The surface this binder covers on its target, a thioesterase domain-containing protein, has two parts: an exposed β-strand edge and, beside it, a helix with aromatic residues at its start. The binder, a 63-residue minibinder, lays a strand along that edge and a helix against the helix.

Target sequence: MRVAPYFIEEYVRWSDVDFAGIIFYGSYVRFFEIAETELFRACGLAYAQVFDRYDVFLPRKAVHSEFYSPARLDDRLRVATYVGRIGTTSLTLNFDVFRGTGQALTAAGWMVLVCVDRKQLRPRPLPAALIEALAPHTLSLEAARAQLGAALPAP

Starting binder: SDRDRLSLTVEWVSDGRTRRAEVRFTRDGNVLRASLDFPGFSTRDVRVALHIAEPKALAALSR

Every structure and binding outcome here is computed, and none has been measured. Each round makes several swaps in the running best, and they are discarded unless described as kept.

## Round 1

Binder Phe38 lies against target Lys61, Thr43 hydrogen-bonds with target Arg60, and Leu50 covers target Tyr25 and Gly26. True or false: F38L, T43S and L50Y would boost predicted affinity.

Prediction: False; affinity falls sharply. No reliable pose emerges. Tyrosine may be too bulky over Gly26, but any of these swaps could be responsible.

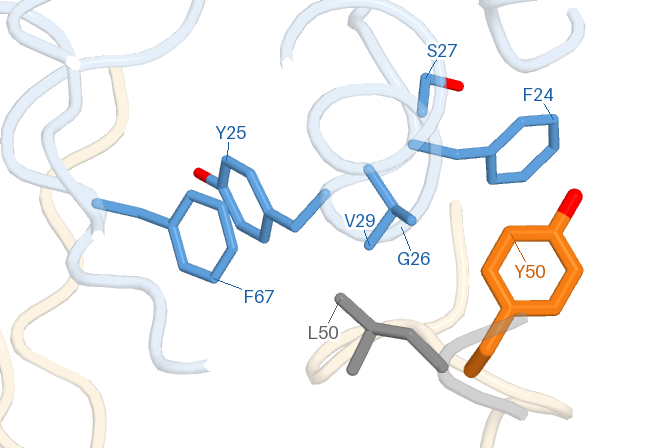
L50Y near target Tyr25 and Gly26, with the old side chain gray, the new one orange and target residues blue. Dashes in these pictures mark polar contacts in a single prediction; a bond that most other predictions lack is treated as absent in the text.

## Round 2

Binder Val31 touches target Tyr68. Do V31R, F38L and L50V leave the target more firmly bound than the running best does?

Prediction: No, far less firmly. Again the binder finds no convincing position. F38L recurs, which casts suspicion on it without isolating it.

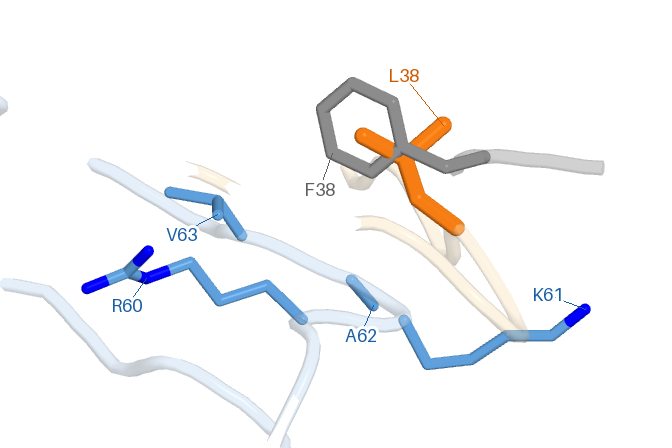
F38L near target Arg60 to Val63, with the variant laid onto the earlier pose.

## Round 3

Binder Arg33 forms a salt bridge with target Glu66. Binder His51 touches target Phe24 and Gly26, while Glu54 hydrogen-bonds to the backbone of target Tyr25 and Gly26. What is the modelled consequence of R33K, H51F and E54N?

Prediction: Reduced binding. The pose is uncertain, so contacts cannot explain why.

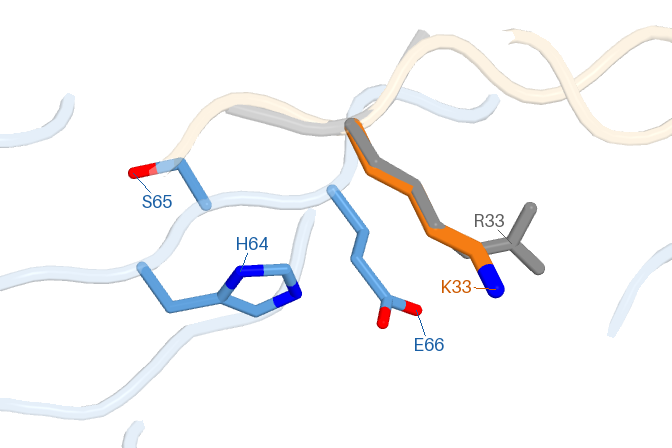
R33K beside target His64, Ser65 and Glu66.

## Round 4

Binder Pro39 only grazes target Lys61. How would you rate R33T, P39D and E54F for predicted affinity: positive, negative or null?

Prediction: Strongly negative, most likely. No dependable pose results. Threonine cannot make arginine's salt bridge, nor phenylalanine glutamate's hydrogen bonds, and either loss could matter.

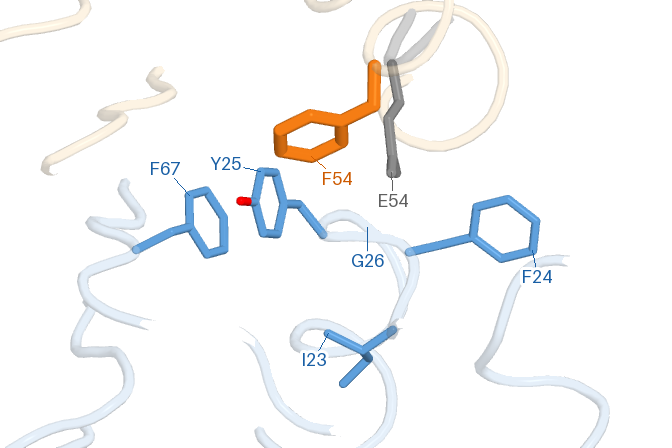
E54F near target Phe24, Tyr25 and Phe67.

## Round 5

Binder Ser1 has no lasting target contact, while Arg47 rests on target Val29 and the similarly charged Arg30. Do S1H, R47I and E54Q impair modelled binding?

Prediction: No, they improve it, and all are kept. Ile47 fits against target Gly26, Val29 and Arg30, Gln54 retains the hydrogen bond to Tyr25, and His1 stays clear. Replacing charge repulsion with nonpolar contact plausibly helps, though the swaps are not separated.

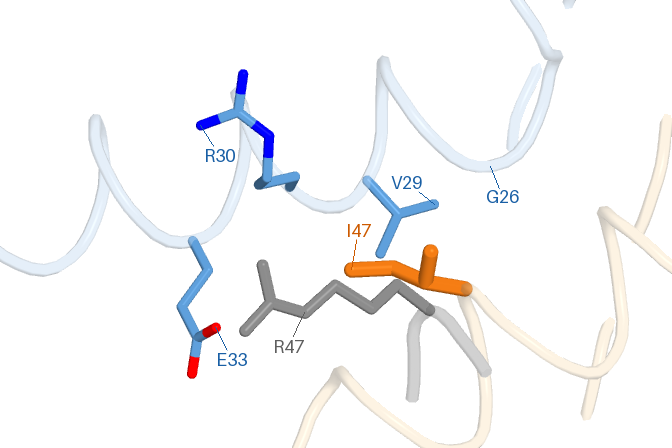
R47I beside target Gly26, Val29 and Arg30.

## Round 6

Binder Leu32 touches target Tyr25 and Phe67, Val46 touches target Val29 and Val63, and His51 still meets Phe24. True or false: L32I, V46I and H51N would raise predicted affinity.

Prediction: False; affinity stays about level. Both isoleucines reproduce the old contacts, as similar nonpolar side chains often do. Asn51 adds a hydrogen bond to the backbone of target Gly26, without evident net benefit.

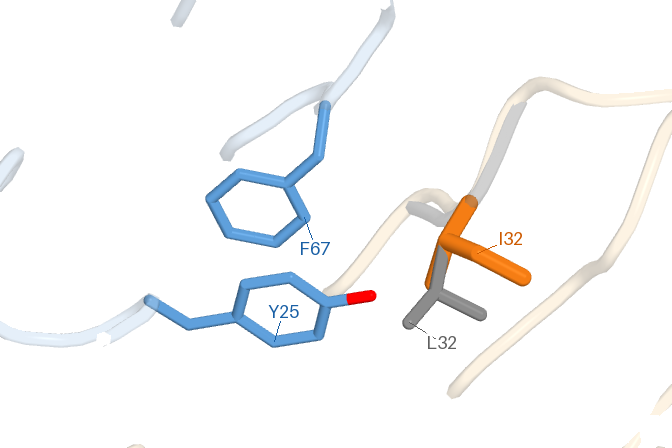
L32I against target Tyr25 and Phe67.

## Round 7

Binder Leu36 pairs its backbone with target Val63, and Pro39 skims target Arg60 and Lys61. With L32I, L36M and P39L, is the target held more firmly?

Prediction: Yes, more firmly, and these swaps are kept. Ile32 and Met36 preserve their contacts. Leu39 touches target Pro59 and makes backbone hydrogen bonds with Arg60 and Lys61, while binder Phe38 gains contact with Arg60 and Ala62. Removing proline frees a backbone NH and may let the loop settle, though no swap earns sole credit.

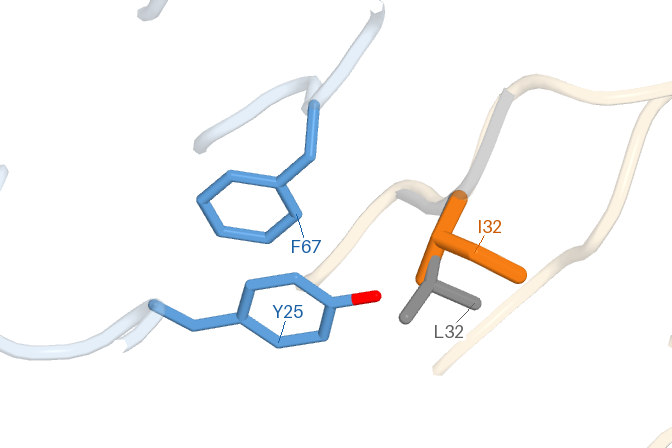
L32I beside target Tyr25 and Phe67.

## Round 8

Binder Phe38 now nestles among target Val29, Arg60 to Val63 and Met111, bonding to Lys61 through its backbone. What do F38P, H51N and Q54M do to modelled binding?

Prediction: They reduce it. Pro38 loses Val29, Met111 and the backbone bond. Met54 touches target Tyr25 and Phe67 but gives up glutamine's hydrogen bond. These losses probably outweigh Asn51's bond to Gly26.

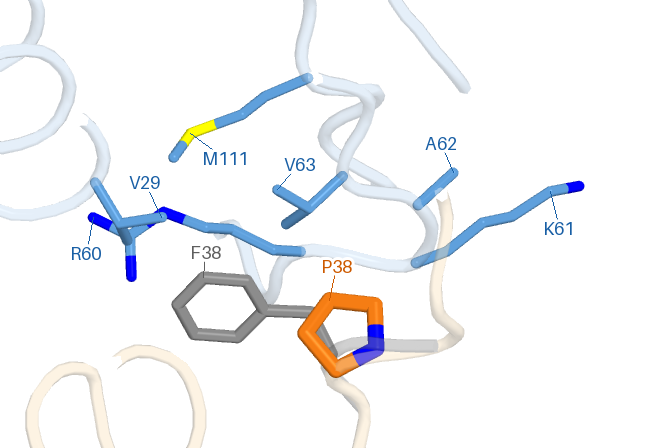
F38P among target Val29, Arg60 to Val63 and Met111.

## Round 9

Binder Phe25 touches target Tyr25, Ala34 pairs with the target strand beside Phe67, and Leu50 covers Gly26. Are F25L, A34L and L50P positive, negative or null for predicted affinity?

Prediction: Very negative, most likely. No trustworthy pose appears. Proline may disrupt the binder's helix, and leucine may crowd alanine's space.

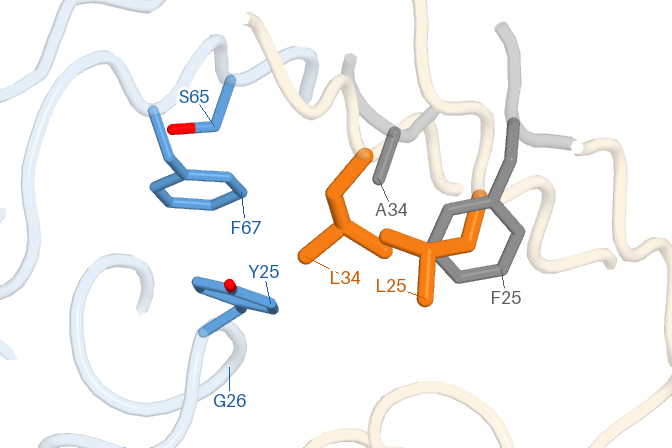
A34L and F25L near target Tyr25, Ser65 and Phe67.

## Round 10

Binder Asp37 brushes target Lys61 and Ala62, while His51 and Gln54 engage target Phe24 and Tyr25, respectively. Do D37W, H51S and Q54A impair modelled binding?

Prediction: Yes, severely. Trp37 touches Ala62, but neighboring Phe38 loses Lys61 and Ala62. Ser51 makes no stable contact and Ala54 lacks the hydrogen bond, suggesting both are too small for their jobs.

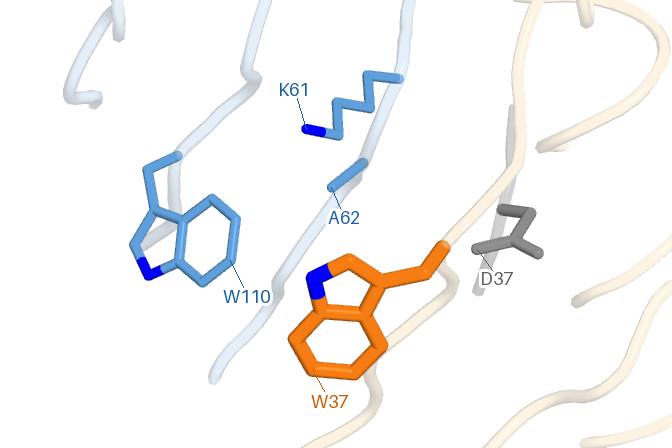
D37W near target Lys61, Ala62 and Trp110.

## Round 11

Binder Leu39 holds target Pro59 to Lys61, and His51 and Gln54 sit at the start of the target helix. True or false: L39M, H51L and Q54K would boost predicted affinity.

Prediction: False; it drops steeply. The pose is unresolved. A helix's start carries partial positive charge, which might disfavor lysine.

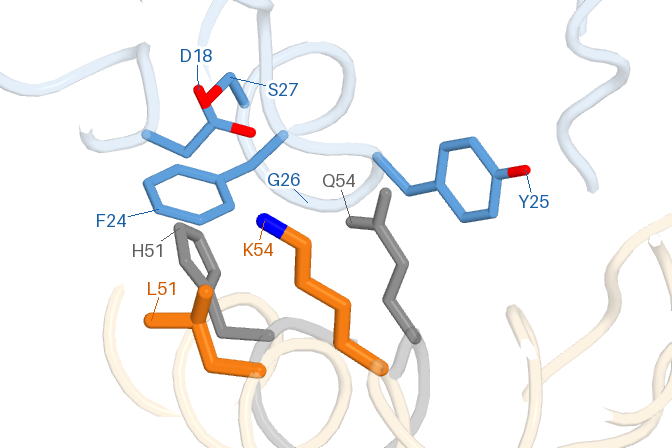
Q54K and H51L near target Phe24 to Ser27, with the variant laid onto the earlier pose.

## Round 12

Binder Val31 touches target Tyr68, Ala34 touches target Phe67, and Thr43 hydrogen-bonds with target Glu33 and Arg60. Do V31M, A34F and T43W secure the target more firmly?

Prediction: No, less firmly. Met31 adds target Glu66, while Phe34 loses Phe67. Trp43 reaches widely, to target Phe32, Phe95 and Met111 among others, and hydrogen-bonds with Glu36. Yet binder Phe38 loses side-chain contact with Arg60 to Ala62, so the two rings may compete for space.

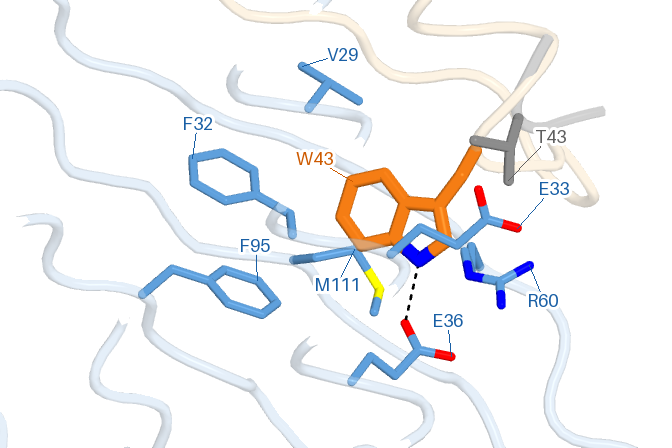
T43W among target Phe32, Glu36, Phe95 and Met111.

## Round 13

Binder His51 touches target Phe24 and Gly26; Lys56 and Leu61 have no regular target partner. What is the computed effect of H51N, K56R and L61F?

Prediction: Enhanced binding, so the swaps are kept. Asn51 retains Phe24 and hydrogen-bonds to the Gly26 backbone, while Arg56 and Phe61 stay off the target. The same bond accompanied no gain in round 6, so contacts alone do not explain this result.

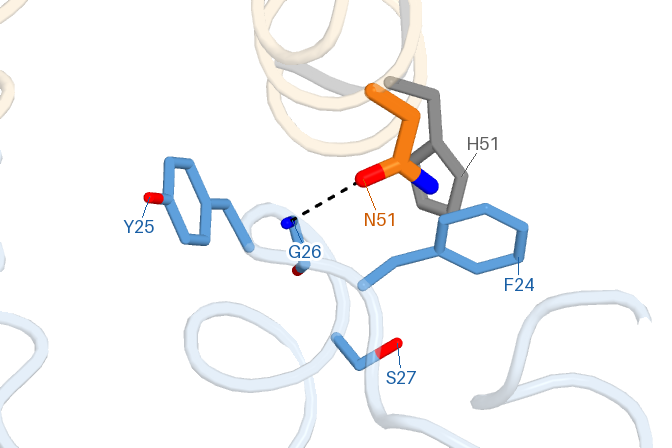
H51N beside target Phe24 and Gly26.

## Round 14

Binder Ser35 hydrogen-bonds with target His64, Phe38 occupies its pocket by Met111, and Ile47 covers target Gly26, Val29 and Arg30. Would you rate S35H, F38E and I47Y positive, negative or null?

Prediction: Negative, most likely. His35 keeps the bond and adds target Trp110, while Tyr47 trades Val29 and Arg30 for Ser27. Glu38 retains only its backbone bond to Lys61, and binder Leu39 loses its backbone bonds. A charged side chain seems a poor substitute for the ring.

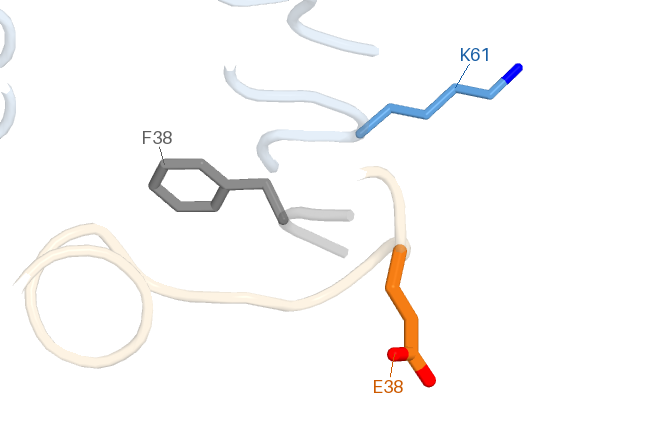
F38E beside target Lys61, with the old binder laid onto the new pose.

## Round 15

Binder Arg33 contacts target His64 and Glu66, while Ile47 and Asn51 flank target Gly26. Do R33Y, I47V and N51P impair modelled binding?

Prediction: Yes, badly. No credible pose is found. Tyrosine cannot form the salt bridge, and proline may distort the binder's helix.

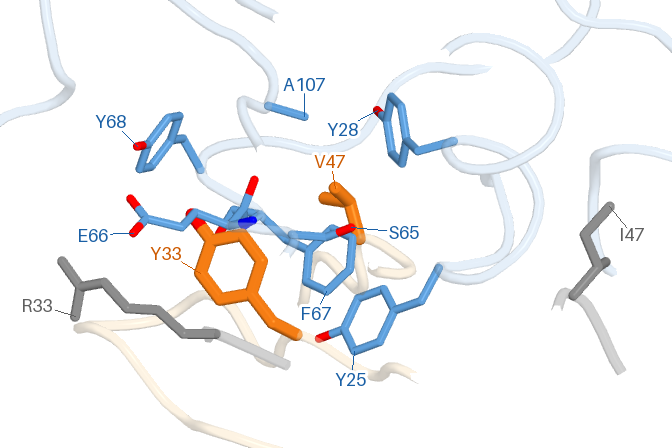
I47V and R33Y with target Tyr25, Glu66 and Phe67, the variant laid onto the earlier pose.

## Round 16

Binder Arg33, Phe38 and Gln54 engage target Glu66, the pocket and Tyr25, respectively. True or false: R33K, F38D and Q54D would raise predicted affinity.

Prediction: False; it falls a long way. Lys33 touches Glu66 without the salt bridge, and Asp38 keeps only the backbone bond. Asp54 still bonds to Tyr25, so the other swaps look more suspect.

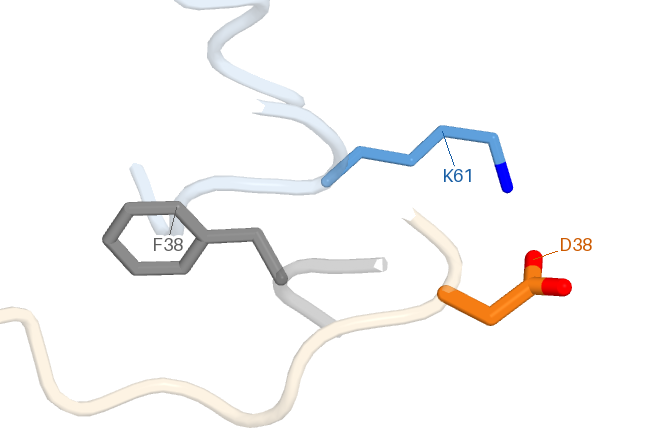
F38D beside target Lys61, with the old binder laid onto the new pose.

## Round 17

Binder Asp37 grazes target Lys61 and Ala62, Leu39 bonds to target Arg60 and Lys61, and Gln54 bonds to Tyr25. Do D37Y, L39V and Q54W hold the target more firmly?

Prediction: No, much less firmly. Tyr37 touches Ala62, and Val39 loses its backbone bonds. Trp54 covers target Tyr25 and Phe67 with no hydrogen bond, while binder Ile32 loses side-chain contact with both, perhaps crowded out.

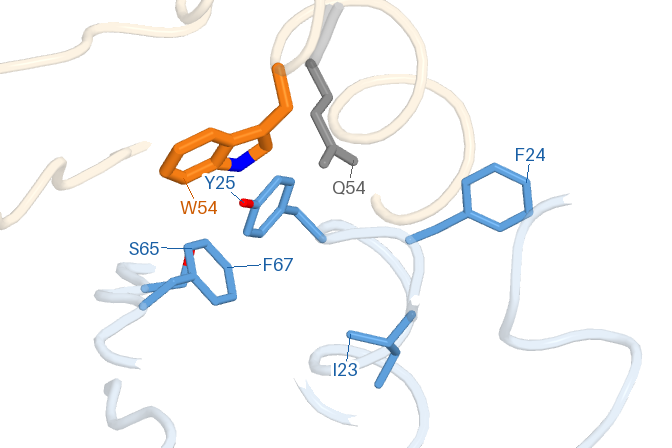
Q54W against target Tyr25 and Phe67.

## What this target wants

The best design comes from round 13. It carries S1H, L32I, L36M, P39L, R47I, H51N, E54Q, K56R and L61F, and is predicted to bind far better than the start.

Final binder: HDRDRLSLTVEWVSDGRTRRAEVRFTRDGNVIRASMDFLGFSTRDVIVALNIAQPRALAAFSR

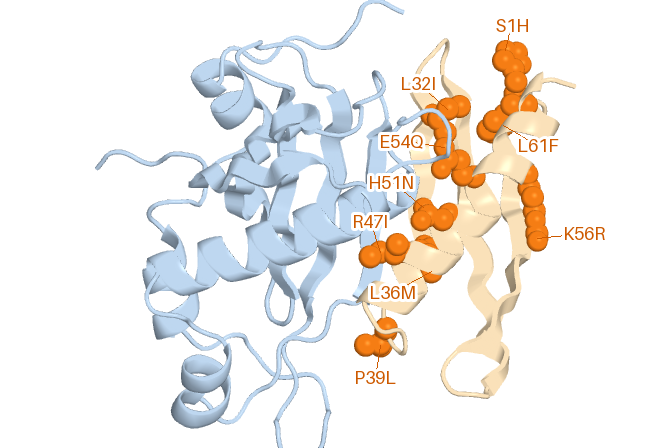
The final complex, with the target pale blue, the binder pale orange and changed side chains as orange spheres.

Because swaps came in groups, each preference is an inference. Along the target strand, the predictions favor backbone pairing from binder positions 32 to 39, with isoleucine or leucine at 32, arginine at 33 facing target Glu66, and small alanine at 34. They favor phenylalanine at 38 to fill the pocket and leucine at 39 beside it.

Against the target helix, they favor nonpolar Ile47 and Leu50, with polar Asn51 and Gln54 bonding to the exposed backbone of target Gly26 and Tyr25.

They disfavor positive charge near target Arg30, acids or proline at 38, proline in the binder's helix, and large rings at 37, 43 or 54 that win contacts while their neighbors lose them.